Designing a minibinder against MiaA

MiaA, here from Bacillota, is the enzyme that attaches a dimethylallyl group to adenosine 37 of certain tRNAs. The site in question is an arginine-rich stretch of helices with a short connecting loop.

Target sequence: MVHADKITSLKQEKKRIFIVGPTGVGKSALALHLAKDLQGEILSLDSMQIYRGMDIGTAKATIEEQHIVPHHLLDIAEPSERYTVADYQRDAEKAEDKVFARGKLPIFVGGTGLYLNALLMNYQFSGMDTTSSWRSVLEEEYRKDQGIALYQELTLHDPETAKRLTPNDKPRLLRAVEILRRTGQAPSLLRRDRENETWKSLVLVLSLPREQLYEAINARVLRMVDAGLAREVHALIHQGVPPESQAMRAIGYREYVWYFRGLLTEEETIRLIQRASRQYAKRQYTWYRKTKEALWIEEENPKKRIERAKQEILAFLNVKQ

Starting binder, 63 residues: MKPFSDEYDDNPEVTAIIYQFLEAIDAMKDEPFEELKRRKRDGEVTFDQRYEEFERLKRELGY

In silico complex, binder last:
């Protein structure tokens, strides 16, 4: 149990705790155990769990789980709304302040790398290693579709910068997306003379052997289908959520839109969701490998995993066990 | 149904082609799309045939 006086000092020390990993790795179950043990509350670090009505396909905490441990940053936007990383940072800071005010330990839990980087607040570009792998990742992504996806990402989070260029302006596009991804800040909003609030962060990255992770991902997709993912997507369409919206492009939702339009059988739909989910998990780990604050937890046994994560959190908080 | 086979289960390039195909078909006006849906209903069109049609459409559209 973390004492309330220690929690108050953590806010003053600007310390943050993150539990990250792909869906299916077991981060939610781990986070629930830790939050109960440490008198914590969970702040979602997920760009899709913010949307009302997108529950099954995003693996959003159930109402029952939310009653065990308070969860924040769920159901805070409509699926048709534009919601940027800047909006997330603002809402996350407000929720974090409320959790501290309740004398509880804020624990960020999720997989969205852009949101992670926004809260890490690493704004330094000078002195950075010149062999950064961000450029090579962006070059490969650009090659696949001549920059269309990168331009869409920039347009979502920084429309002011996006309107001054086109996908064909490769140097400017790649630079803008690089800034966005590395800092979590829209290039148009990034201030060069701002006071840097330096946060000391513990980023626990959960991993499993590849084969075990992929089996868990595939099984989880089947459980989502059994739980009614098709009905959830149908309801969103019936409510008038545009299929082109950012929310509806999420894994699980995009494929079921194509299913309802007659382009896929359900078997094909499920297989694509499983493939996309495994491929997304790989990209998430590529992202986390660029995170200097990352501490990798490779323990496979659930009880040992919880104990290892708890030990690391308590050490980070300077709390004697 | 070769691109959906287990052989390509972890091949991101095949997955990307499938997504590009679906996005292109979904964005088109109805006429070639309605014909594909009719043939699929009747069991006349395999995934390989849909994939060949996608390659043809890519060439016609300049991709």

Every structure and every effect on binding described here comes from prediction, not experiment. Each step is made on, and compared with, the best design so far, called the reference. All substitutions are in the binder, and all residues numbered above 63 belong to the target.

What does S5G+I25L do? The binder's Ser5, in the N-terminal loop, makes a backbone hydrogen bond to target Arg275, while Ile25, in the first helix, rests on Leu263. The pair ranks lower, with no reliable pose. Glycine may loosen the loop, or leucine may fit less well.

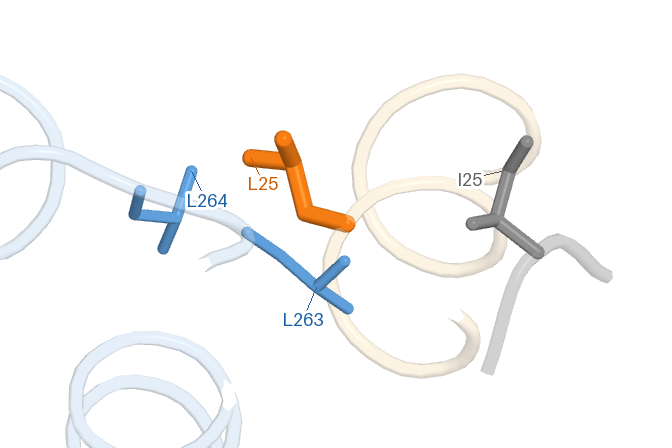
I25L overlaid on the earlier pose near Leu263 and Leu264, with the old side chain gray, the new one orange and target residues blue. Each close-up shows one of several predicted models, with close polar atoms joined by dashes; only those that persist from model to model count as bonds in the text.

How does Y8Q+D26P fare? Loop residue Tyr8 grazes Arg275, and Asp26, in the first helix, lies against Trp258 and forms a salt bridge with Arg261. The change is predicted to impair binding, and the pose is uncertain. Proline removes a charge and tends to disrupt helices, making it the likelier cause.

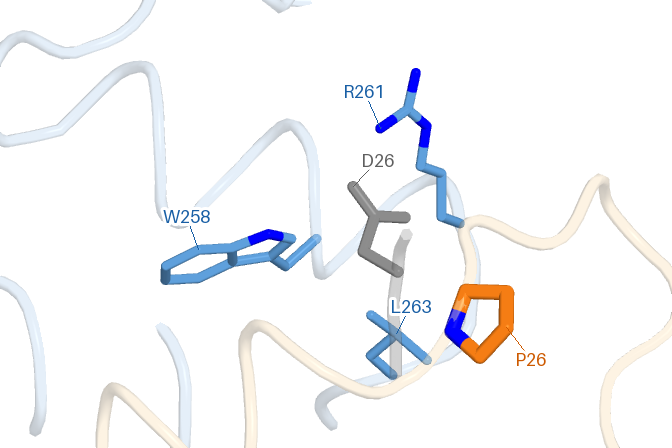
D26P overlaid on the earlier pose, with Trp258, Arg261 and Leu263.

What about D9Q? Asp9, in the loop, pairs with Arg271, Arg275 and Arg278. Glutamine comes out behind in the prediction, without a dependable placement. A side chain that is both longer and uncharged may suit this arginine cluster poorly.

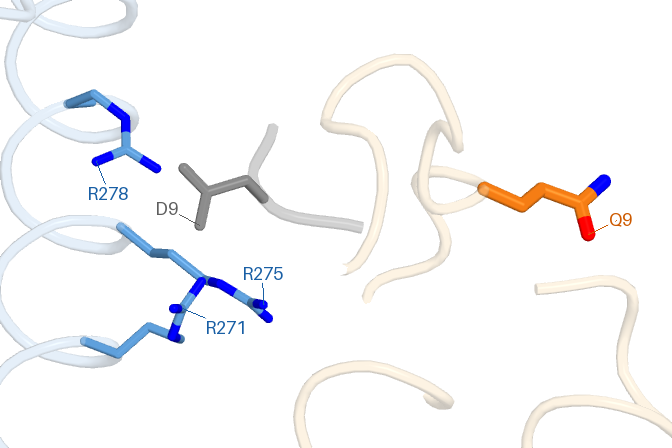
D9Q overlaid on the earlier pose, with Arg271, Arg275 and Arg278.

What happens with Y8N alone, given Tyr8's glancing contact with Arg275? It ranks far higher and becomes the reference. Asn8 also only brushes Arg275, but backbone hydrogen bonds shift around it: Phe4 and Ser5 let go of Arg275, Asp9 takes it up, and Ser5 reaches Arg271. Asparagine, common in turns, may favor a better loop shape.

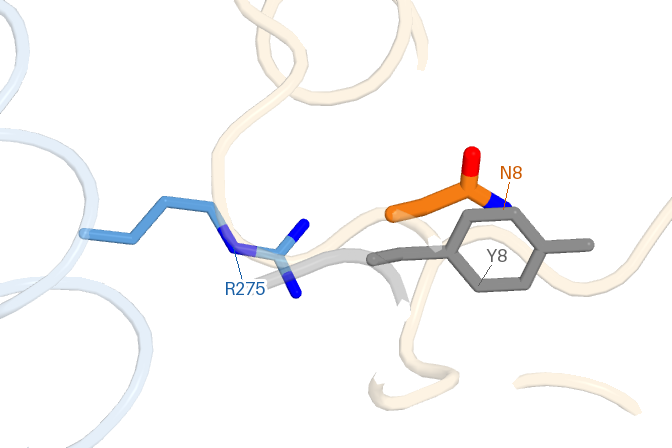
Y8N beside Arg275.

What is the effect of F47I, where Phe47 in the third helix sits against Leu264 and Glu268? It is predicted to be strongly deleterious. Ile47 makes no lasting contact with the target, so the ring's reach and broad surface probably matter.

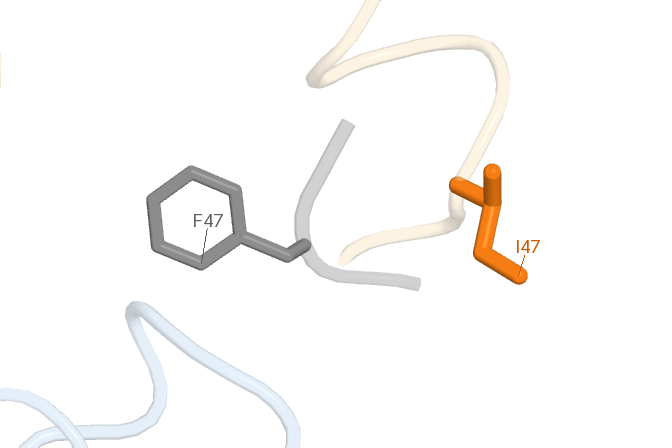
F47I, with the old binder overlaid on the new pose and no target residue close enough to draw.

How does the first helix take I18A+L22G? Ile18 contacts Leu272, and Leu22 lies on Trp258 and Leu264. The variant ranks much lower and has no trustworthy pose. Both substitutions strip away nonpolar surface, and glycine may also weaken the helix.

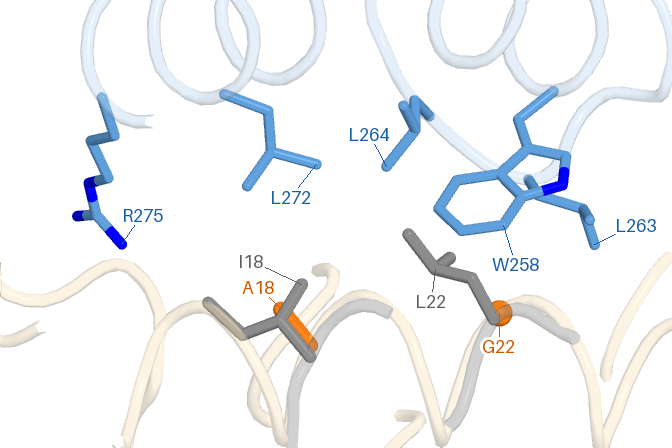
L22G and I18A, with Trp258, Leu263, Leu264, Leu272 and Arg275.

Where does P3F+Q20E lead? Pro3, in the loop, bonds to Arg275 through its backbone, and Gln20, in the first helix, skims Lys144. The pair is predicted to improve binding and is carried forward. Phe3 keeps the backbone bond, Glu20 has no stable partner, and elsewhere Asp26 settles on Trp258 and Arg50 on Leu263. The new side chains' own contacts do not explain the gain.

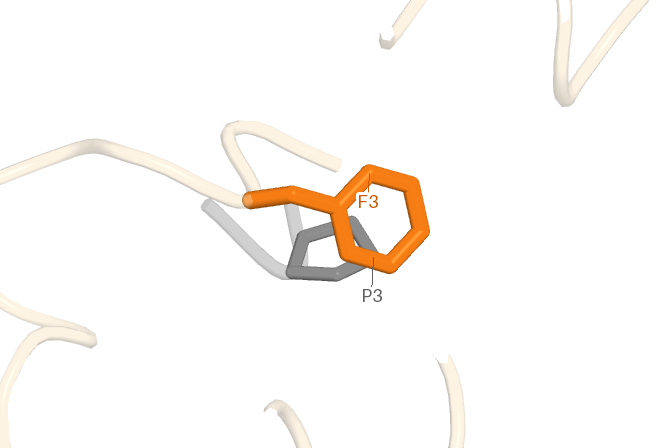
P3F, with no target residue close enough to draw.

What follows from F4L+D9N? Phe4, in the loop, lies along Glu268 and Arg271, while Asp9 holds its arginine cluster. The prediction puts this variant far behind. Leu4 keeps only Glu268, Asn9 trades salt bridges for hydrogen bonds to Arg275, and Asp6 loses Arg271. The loop's hold on Arg271 seems to suffer, though neither substitution is isolated.

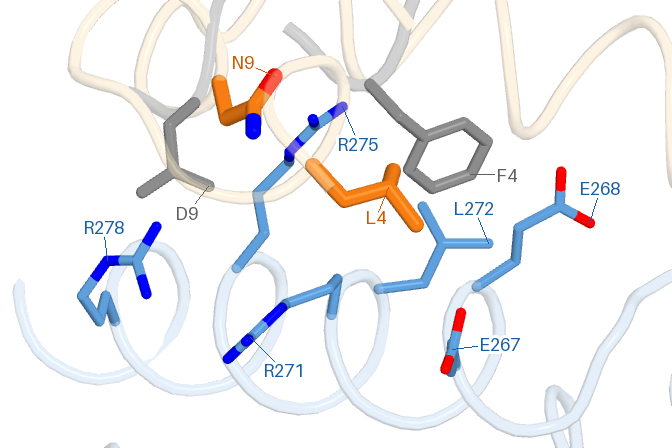
F4L and D9N, with Glu267, Glu268, Arg271, Leu272, Arg275 and Arg278.

And M28I+R50M? Met28, in a loop after the first helix, has no consistent target contact, while Arg50, in the third helix, touches Leu263 and hydrogen bonds to its backbone. The pair is predicted to stabilize the complex and becomes the reference. Ile28 stays off the target and Met50 only grazes Leu263, but Leu22 and Lys40 now meet that leucine. The benefit may come indirectly from repacking.

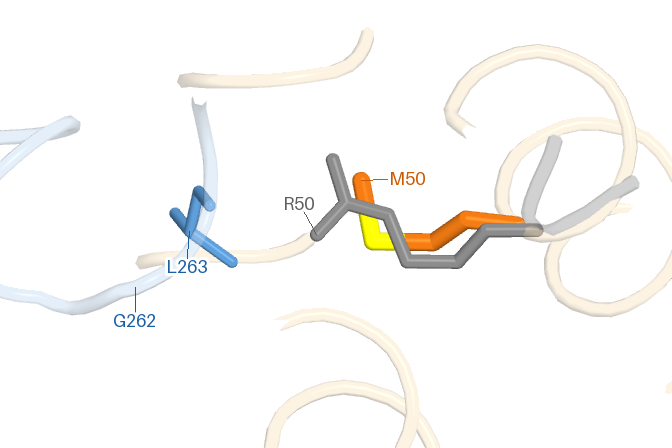
R50M beside Gly262 and Leu263.

What does D9N+E23D change? Asp9 pairs with its arginines, and Glu23, in the first helix, pairs with Arg249 and Arg254 and touches Trp258. The result is predicted to be neutral, so the reference stays. Asn9 hydrogen bonds to Arg275 and Arg278, and Asp23 keeps Arg254. Charge at position 9 thus appears dispensable here, which casts suspicion on glutamine's length and on F4L in the earlier steps.

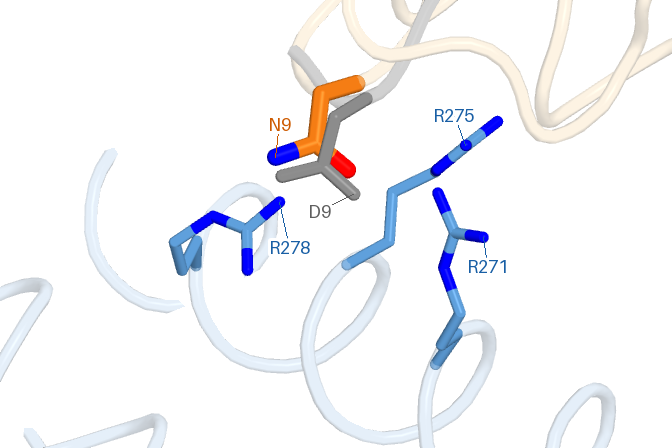
D9N among Arg271, Arg275 and Arg278.

How does L22Y+F47Q rank? Leu22 sits on Trp258, Leu263 and Leu264, and Phe47 on Leu264 and Glu268. It ranks far lower. Tyr22 keeps the leucine's partners and adds Leu272, but Gln47 scarcely reaches the target. Losing the ring at 47 would fit the F47I result, although tyrosine may contribute.

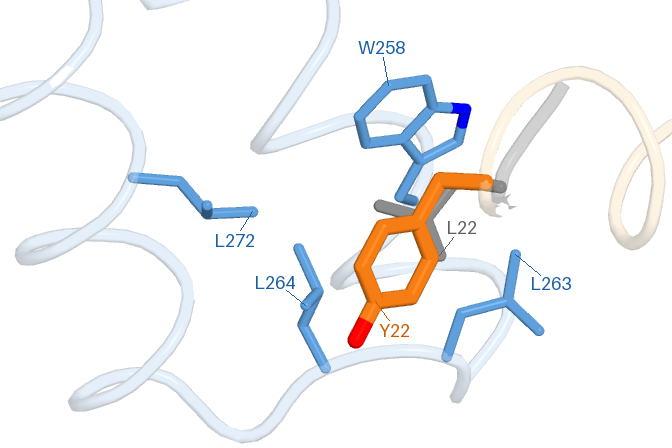
L22Y with Trp258, Leu263, Leu264 and Leu272.

What comes of F4I+E23D, with Phe4 on Glu268 and Arg271, and Glu23 on Arg249, Arg254 and Trp258? The pair is predicted to destabilize the complex. Ile4 shifts to Leu272, Asp23 retains only Arg254, and Ser5 and Asn8 lose their backbone bonds to Arg275. Since E23D was tolerated alongside D9N, the missing ring at position 4 is the more plausible cause.

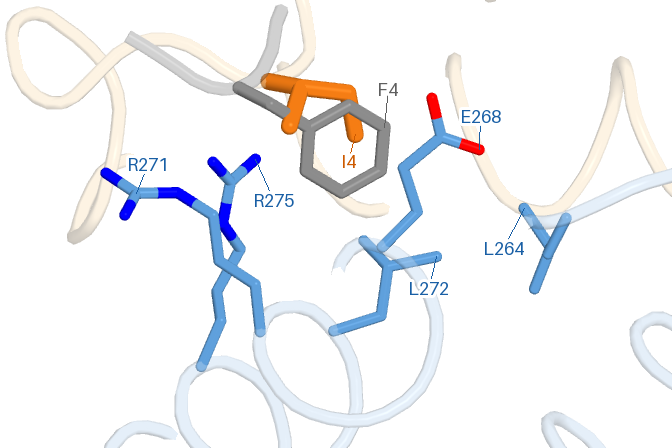
F4I with Leu264, Glu268, Arg271, Leu272 and Arg275.

What does K37I do in the second helix, where Lys37 leans on Leu263? The ranking is essentially unchanged, and the substitution is not kept. Ile37 covers Arg261, Gly262 and Leu263, but Asp10 loses its salt bridge to Arg210. Lysine's hydrocarbon stem may be what counts here, and isoleucine offers a similar surface.

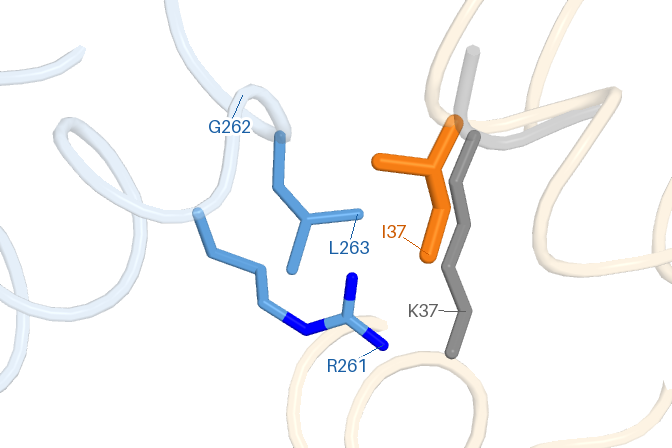
K37I with Arg261, Gly262 and Leu263.

And K37E, at that same contact with Leu263? It is predicted to impair binding severely, leaving no convincing pose. Glutamate has less hydrocarbon to offer, and its negative charge may sit badly near the backbone carbonyls of the target's loop.

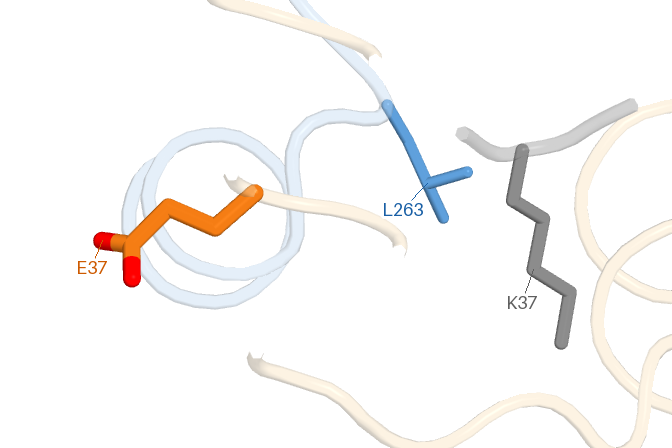
K37E overlaid on the earlier pose beside Leu263.

What is the effect of N11D+E23Q? Loop residue Asn11 brushes Gln279, and Glu23 bridges Arg249 and Arg254. The pair comes out level in the prediction and is not carried forward. Asp11 remains peripheral, while Gln23 hydrogen bonds to Arg254, suggesting that a polar contact can be enough there.

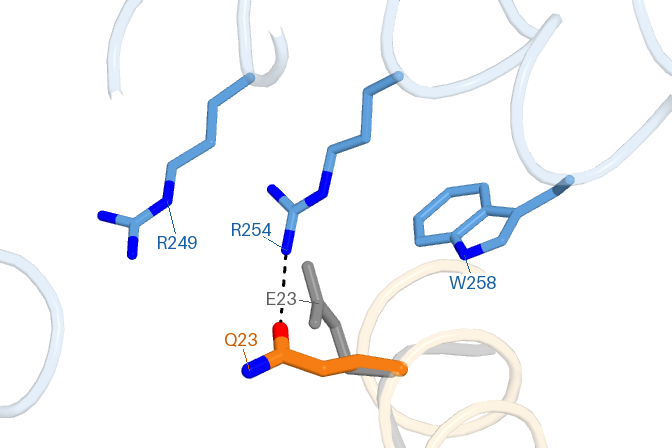
E23Q with Arg249, Arg254 and Trp258.

How does I18Q+L22I compare? Ile18 touches Leu272, and Leu22 spans Trp258, Leu263 and Leu264. It ranks about the same, and the reference stands. Gln18 keeps Leu272 and adds a hydrogen bond to Arg275, whereas Ile22 retains only Trp258. A gain at one position may offset a loss at the other.

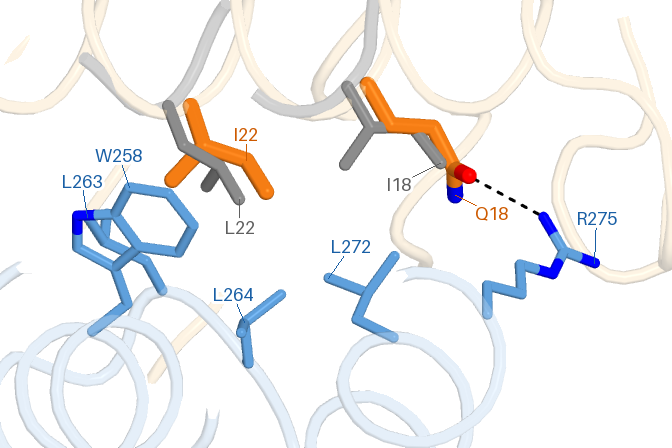
L22I and I18Q, with Trp258, Leu263, Leu264, Leu272 and Arg275.

What about Y19L+L22F? Tyr19, in the first helix, fits among Arg254, Glu255, Trp258 and Leu272 and hydrogen bonds to Glu255, while Leu22 covers Trp258, Leu263 and Leu264. The pair is predicted to be highly deleterious. Leu19 loses Glu255 and Leu272, while Phe22 keeps the leucine's partners. The missing tyrosine is a likely cause, but crowding by phenylalanine cannot be excluded.

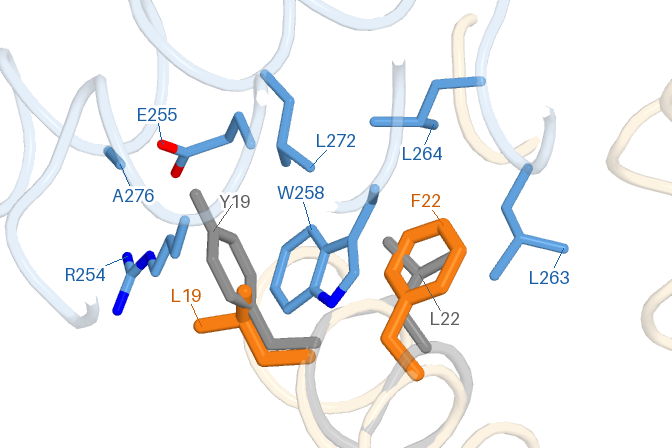
Y19L and L22F, with Arg254, Glu255, Trp258, Leu263, Leu264, Leu272 and Ala276.

The best design carries P3F+Y8N+Q20E+M28I+R50M. It ranks far higher than the start, and its interface is predicted with confidence.

Final sequence: MKFFSDENDDNPEVTAIIYEFLEAIDAIKDEPFEELKRRKRDGEVTFDQMYEEFERLKRELGY

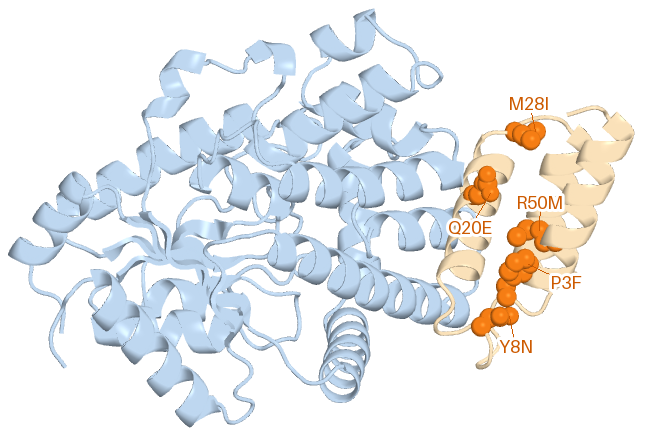
The final complex, with the target pale blue, the binder pale orange and side chains that differ from the start as orange spheres.

The predictions favor a binder that meets target Arg271, Arg275 and Arg278 with a loop rich in backbone hydrogen bonds and short polar or acidic side chains. Asparagine beats tyrosine at binder position 8, and aspartate suits position 9, where asparagine can be tolerated. Phe4 appears to anchor this loop on Glu268 and Arg271.

On the target's nonpolar patch of Trp258, Leu263, Leu264 and Leu272, the predictions favor phenylalanine at binder position 47 and, judging from paired substitutions, tyrosine at 19 and medium-sized side chains at 18 and 22. Around the edge, Asp26 pairs with Arg261, position 23 accepts acidic or amide side chains facing Arg254, and position 37 takes lysine or isoleucine. They disfavor glutamine at 9, glutamate at 37 and isoleucine at 47. With less certainty, they also argue against losing the rings at 4 and 19, adding a ring at 22, or putting glycine or proline in the first helix.